Biochemist: The target is sarcosine oxidase subunit gamma from Tropicimonas.

Target sequence: MSDAARVTAVASGAPAAQVDCLPIQGMITLRGQPTEVAEAIRAATGCGLPEQRGIVFEGERGVAWMSPDEWLLLMPQEMVSECLATLAGELSSSHHLAVEVSDARAMFRISGTGAREALARVCPVDLSPATFAAGEIRRTRLAQVPAAFWIGADGAFRLVCFRSVARYAQDVLENAASGAPVGFFPEG

Starting minibinder: SIMTEELRKKLIKYYKNKYEFDGEEIQKIFKEAVKKNKTIEELLEDLKKYLPPGVIADLKQYIMYLGV

This is the structural model for those sequences.
């Protein structure tokens, strides 16, 4: 099972990464037209509208671009009701949908020097620093389930998925973070 | 509301673009819903056998946004 190339990677160590399932985070899905929602988003979060595939934060509140007519608003859970009221007031004359999804999502923190490599093992996204950096979000599959990820203020990855698949997502992430042997080394 | 071919096409496009899943059973369920004049609620119930609850909730929210 072994050859010299595999032994060399094992001797240098597998990437180190840690996976934490975070407490429930305040989250709102907002759908609407960009020109109509921008001021409501600023009023609710303090954030300007992010660019395509962008994510922006003001303190504890953030806005992630999900699609041309969909954003994910992020905040402490206790602020969600106030944010929903602000959005409803600002958008009362505009076509929109704002729905709290805090309990419908799970969020993970993936940290450590091996976090980027661990995610690369299980997401079909180019995670090189030249292609993916802070201020960006990617919607992807985490193995078999939909997910989105970005780099948080602490430099660690954040990944959000549906709550209904949180246990699967955690198992996938933890397995990827364990540093499975690369195919370059024949012993497993 | 009753499933139409126009709504089916919009939902299939949305689902495929967002989730990149193109299962034969999903396609069949959407087509049968139009053929049999099923309600949106009946469609969502039929999809529960194949889709996670989160995806079902997301489709429901998208349908609400479309205003049908």
């Amino acid at each position: 099972m072994s050859d010299a190339a595999r032994v060399t990677a094992v001797a240098s160590g597998a990437p180190a990464a840690q996976v934490d399932c975070l407490p429930i985070q305040g989250m709102i899905t907002l759908r609407g037209q960009p020109t109509e929602v921008a001021e409501a988003i600023r009023a609710a979060t303090g954030c300007g509208l992010p660019e395509q595939r962008g994510i922006v934060f003001e303190g504890e509140r953030g806005v992630a671009w999900m699609s041309p007519d969909e954003w994910l608003l992020l905040m402490p859970q206790e602020m969600v009701s106030e944010c929903l009221a602000t959005l409803a007031g600002e958008l009362s004359s505009s076509h929109h949908l704002a729905v709290e999804v805090s309990d419908a999502r799970a969020m993970f923190r993936i940290s450590g020097t091996g976090a980027r490599e661990a995610l690369a093992r299980v997401c079909p996204v180019d995670l090189s620093p030249a292609t993916f950096a802070a201020g960006e979000i990617r919607r992807t599959r985490l193995a078999q389930v939909p997910a989105a990820f970005w780099i948080g203020a602490d430099g660690a990855f954040r990944l959000v998925c549906f709550r209904s698949v949180a246990r699967y997502a955690q198992d996938v992430l933890e397995n990827a973070a364990s540093g499975a042997p690369v195919g370059f080394f024949p012993e497993g | 509301s009753i499933m139409t071919e126009e709504l089916r096409k919009k939902l299939i496009k949305y689902y495929k673009n967002k989730y990149e899943f193109d299962g034969e059973e999903i396609q069949k369920i959407f087509k049968e819903a139009v053929k049999k004049n099923k309600t949106i609620e009946e469609l969502l119930e039929d999809l529960k056998k194949y889709l996670p609850p989160g995806v079902i909730a997301d489709l429901k929210q998208y349908i609400m946004y479309l205003g049908v």

Structural biologist: All the structures and binding effects here are computational predictions rather than laboratory measurements.

Biochemist: What is the net effect of changing the binder's proline 52 to aspartate?

Structural biologist: A large predicted gain. This loop proline only grazes the target's Ser164 and Val165, whereas aspartate hydrogen-bonds to Ser164, as does the backbone of binder Gly54. Those bonds may anchor the start of helix 4, though binder Tyr62 loses its packing on target Arg31. The change stays.

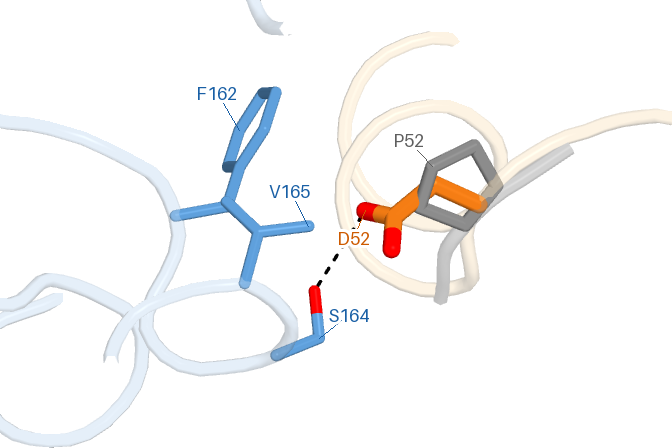
Proline 52 to aspartate near target Ser164 and Val165, with the old side chain gray, the new orange and target residues blue. Only one of the repeated predictions is pictured each time, with dashes for its possible hydrogen bonds; the text goes by what most predictions agree on, which may be fewer bonds.

Biochemist: Would asparagine 37 to serine raise or lower binding relative to the running best?

Structural biologist: Raise it, the prediction says, so serine is kept. Neither loop residue steadily touches the target, suggesting an indirect effect. Binder Phe21 settles against target Arg139, Thr140 and Pro146, while binder Tyr14 and Tyr19 lose contacts with target Arg31 and Phe162, respectively.

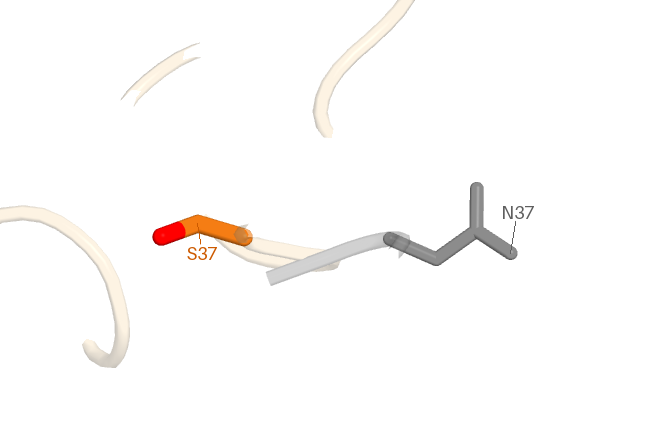
Asparagine 37 to serine, with no target residue close enough to draw.

Biochemist: If we change phenylalanine 21 to isoleucine, should the binder improve?

Structural biologist: No, a decline is expected. This loop's ring lies against the target's Arg139, Thr140, Arg141 and Pro146; isoleucine retains only Arg141. A smaller, branched side chain apparently cannot cover that surface.

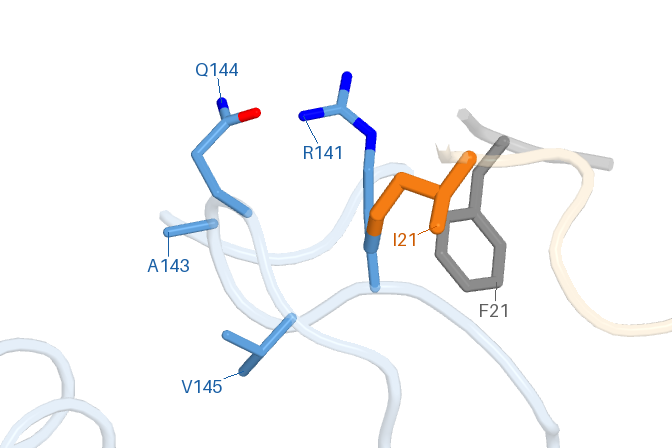
Phenylalanine 21 to isoleucine near target Arg141 and Gln144.

Biochemist: Would tyrosine 62 to serine make binding worse or better?

Structural biologist: Much worse, as modelled. On helix 4, the ring's packing against target Arg31, present again in the running best, gives way to a hydrogen bond. Binder Phe21 also leaves target Pro146. A small polar group seems a poor substitute for aromatic bulk.

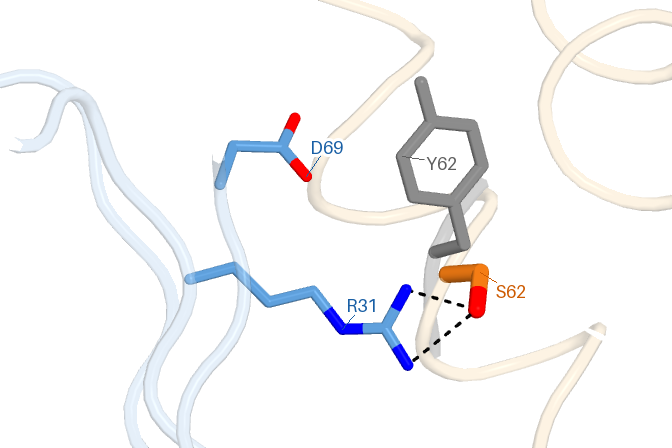
Tyrosine 62 to serine near target Arg31 and Asp69.

Biochemist: What does lysine 18 to glutamate do to binding overall?

Structural biologist: It gives a predicted loss. This helix 1 lysine, though near the target's positive Arg31, forms a salt bridge with target Glu70 and a backbone hydrogen bond to target Arg139. Glutamate bridges to Arg139 instead, but loses the backbone bond and probably repels Glu70.

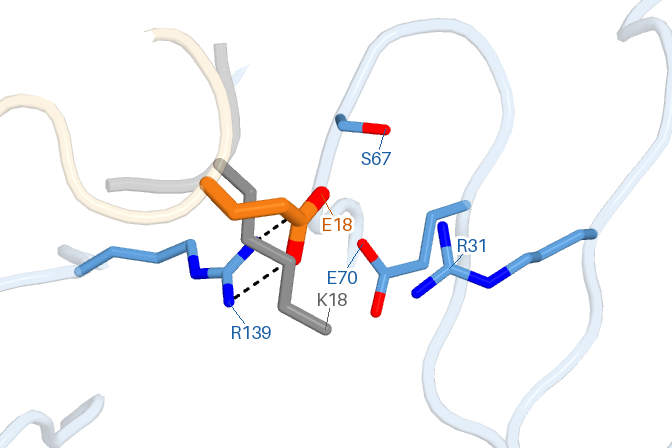
Lysine 18 to glutamate among target Arg31, Glu70 and Arg139.

Biochemist: Is glycine 54 to tryptophan likely to raise or lower binding?

Structural biologist: Lower it sharply, by the prediction. Glycine, early in helix 4, bonds through its backbone to target Ser164. Tryptophan yields no reliable bound arrangement, so crowding is only a guess.

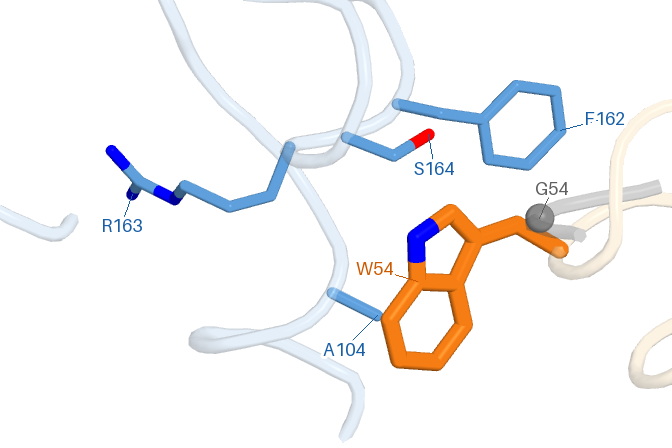
Glycine 54 to tryptophan near target Phe162 and Ser164.

Biochemist: Should we expect improvement from glutamate 20 to lysine?

Structural biologist: No, expect a steep decline. This loop glutamate forms salt bridges with the target's Arg53 and Arg139. Lysine finds no lasting contact, presumably repelled by those arginines, and binder Gly54 loses its bond to target Ser164.

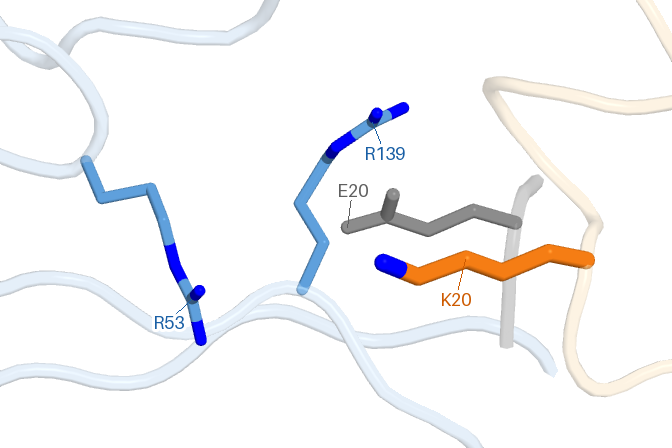
Glutamate 20 to lysine near target Arg53 and Arg139.

Biochemist: Would phenylalanine 21 to aspartate leave the binder better or worse?

Structural biologist: Worse, in the model. Aspartate hydrogen-bonds to target Thr140 and, through the backbone, to Arg141, but gives up packing on target Arg139, Arg141 and Pro146. As with isoleucine, broad coverage seems to be what is missing.

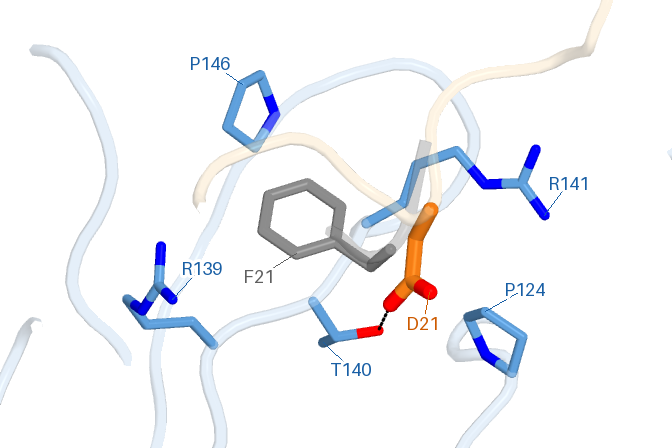
Phenylalanine 21 to aspartate near target Thr140, Arg141 and Pro146.

Biochemist: What is the net effect of aspartate 58 to asparagine?

Structural biologist: A computed loss. From helix 4, aspartate forms salt bridges with the target's Arg31 and Arg105. Asparagine still touches target Phe162 but manages only a hydrogen bond to Arg105. The charge appears worthwhile despite the target's nearby Glu70.

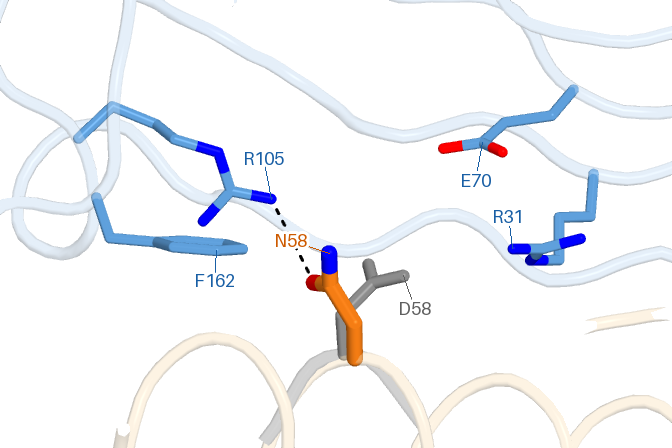
Aspartate 58 to asparagine among target Arg31, Glu70, Arg105 and Phe162.

Biochemist: Would tyrosine 65 to tryptophan raise binding or lower it?

Structural biologist: Lower it, the model suggests. Late in helix 4, tyrosine rests against the target's Arg31, Gly32, His95, His96 and Leu97. Tryptophan keeps these, reaches target Asp69 and adds a hydrogen bond to His95, so the contacts don't explain the decline.

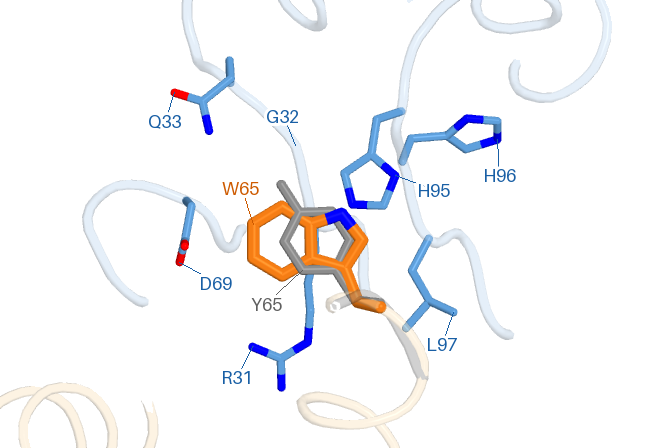
Tyrosine 65 to tryptophan near target Arg31, Asp69, His95 and Leu97.

Biochemist: With tyrosine 15 to phenylalanine, should the binder improve?

Structural biologist: No, a decline is predicted. Neither ring holds a contact with the target from this helix 1 position. The hydroxyl might support the binder's own structure, but the interface offers no explanation.

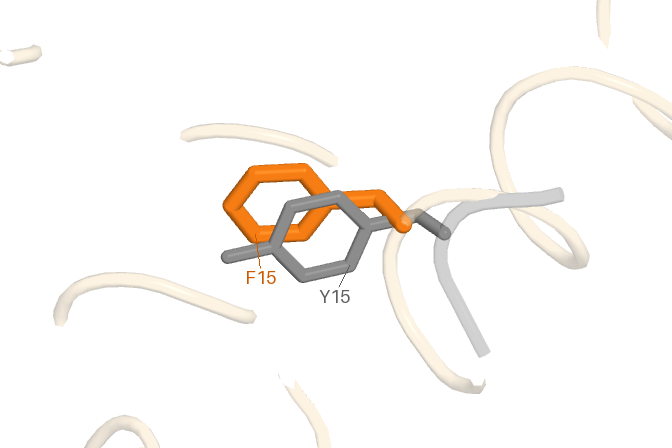
Tyrosine 15 to phenylalanine, with no target residue within drawing range.

Biochemist: Would glutamate 42 to aspartate be better or worse?

Structural biologist: Neither; predicted binding is about the same. This helix 3 position keeps its charge and has no steady target contact either way. The running best retains glutamate.

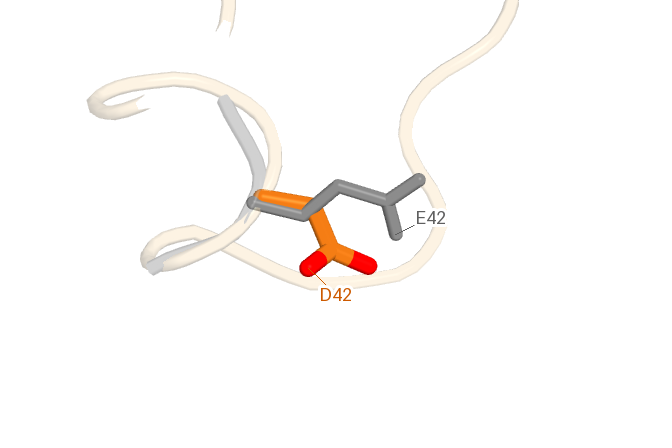
Glutamate 42 to aspartate, with no target residue near enough to show.

Biochemist: How does isoleucine 26 to tyrosine affect binding overall?

Structural biologist: It brings a predicted gain and is carried forward. Isoleucine on helix 2 has no stable target contact, but tyrosine packs against target Arg141, which also gains a salt bridge with binder Asp22. Aromatic rings stack well on arginine, and these additions seem to outweigh binder Asp52 losing its bond to target Ser164.

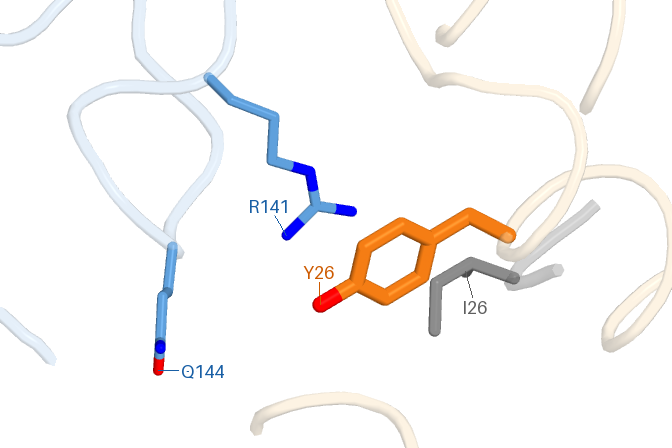
Isoleucine 26 to tyrosine near target Arg141 and Gln144.

Biochemist: On this running best, would phenylalanine 21 to aspartate raise or lower binding?

Structural biologist: Lower it, and this time the predicted drop is large. Of the ring's target contacts, only Thr140 remains, and binder Glu20 loses its salt bridge to target Arg139. The ring may help position its neighbour too.

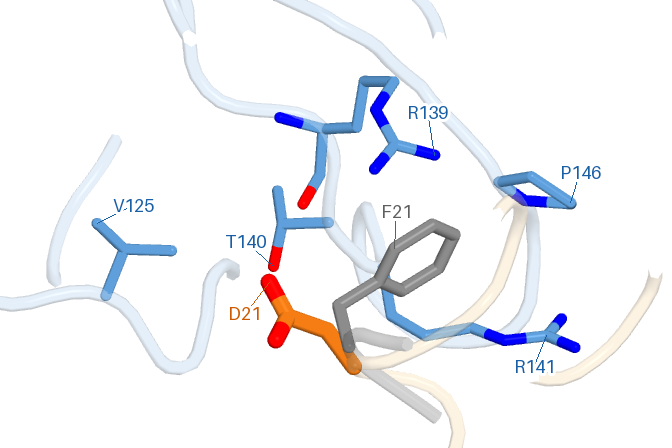
Phenylalanine 21 to aspartate near target Arg139, Thr140 and Arg141.

Biochemist: Should glutamine 61 to arginine improve the binder?

Structural biologist: No, a large decline is expected. This helix 4 glutamine hydrogen-bonds to target Arg31 and lies against target Leu97 and Val99. Arginine loses all that and approaches the target's Arg105, where like charges probably repel.

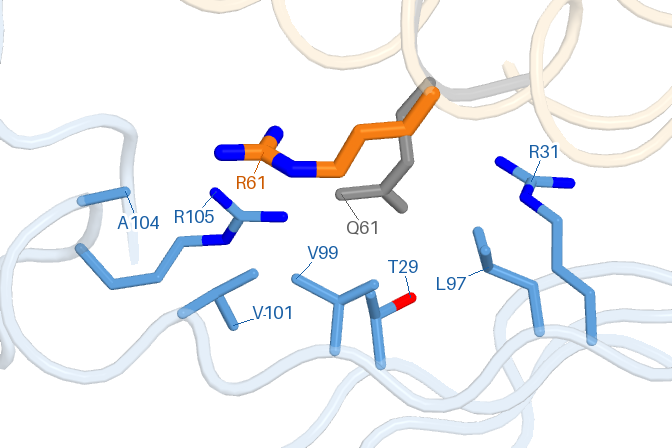
Glutamine 61 to arginine near target Arg31, Leu97, Val99 and Arg105.

Biochemist: Would glycine 54 to phenylalanine make binding worse or better?

Structural biologist: Far worse, as computed. The ring touches the target's Ala104, Phe162 and Ser164, but the backbone bond to Ser164 disappears, as does binder Pro53's packing there, although binder Asp52 regains its bond. Taken with tryptophan, this suggests that bulk prevents the helix from sitting close.

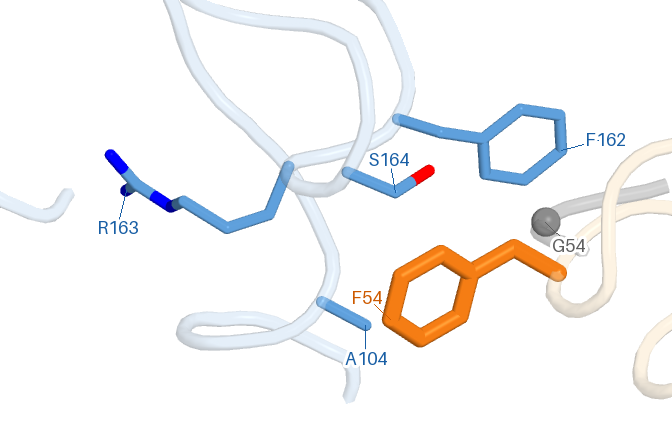
Glycine 54 to phenylalanine near target Ala104, Phe162 and Ser164.

Biochemist: Which design is best overall?

Structural biologist: The one combining proline 52 to aspartate, asparagine 37 to serine and isoleucine 26 to tyrosine. It is predicted to bind far better than the start, with a confidently modelled interface.

Final sequence: SIMTEELRKKLIKYYKNKYEFDGEEYQKIFKEAVKKSKTIEELLEDLKKYLDPGVIADLKQYIMYLGV

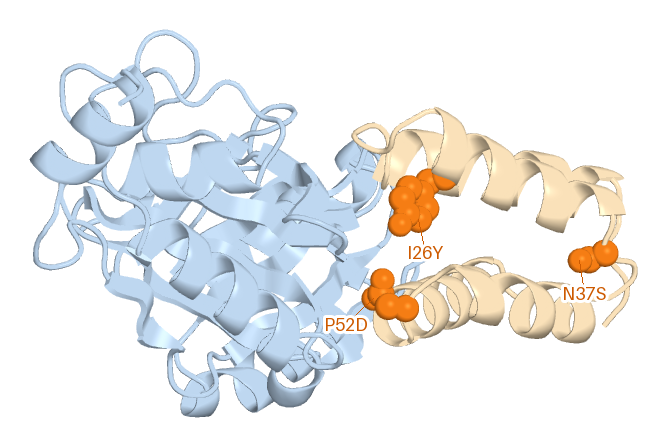
The final complex, with the target pale blue, the binder pale orange and side chains differing from the start as orange spheres.

Biochemist: What does this target want from a binder?

Structural biologist: The predictions favor acids and aromatic rings against its arginine-rich surface. Binder Glu20 pairs with target Arg53 and Arg139, Asp22 with Arg141, and Asp58 with Arg31, while binder Lys18 supplies a positive partner for target Glu70. Binder Phe21 covers target Arg139 to Arg141 and Pro146, Tyr26 rests on Arg141, and Tyr62 and Tyr65 meet Arg31.

They also favor neutral glutamine at binder position 61, beside target Leu97 and Val99, and aspartate at 52 with glycine at 54, near target Ser164. Away from the interface, serine at 37 and tyrosine at 15 are preferred, for unclear reasons.

In the binder, they argue against positive charge at 20 or 61, negative charge at 18, neutralizing 58, shrinking 21 or 62, and large rings at 54. Extra contacts alone are no guarantee, as tryptophan at 65 shows.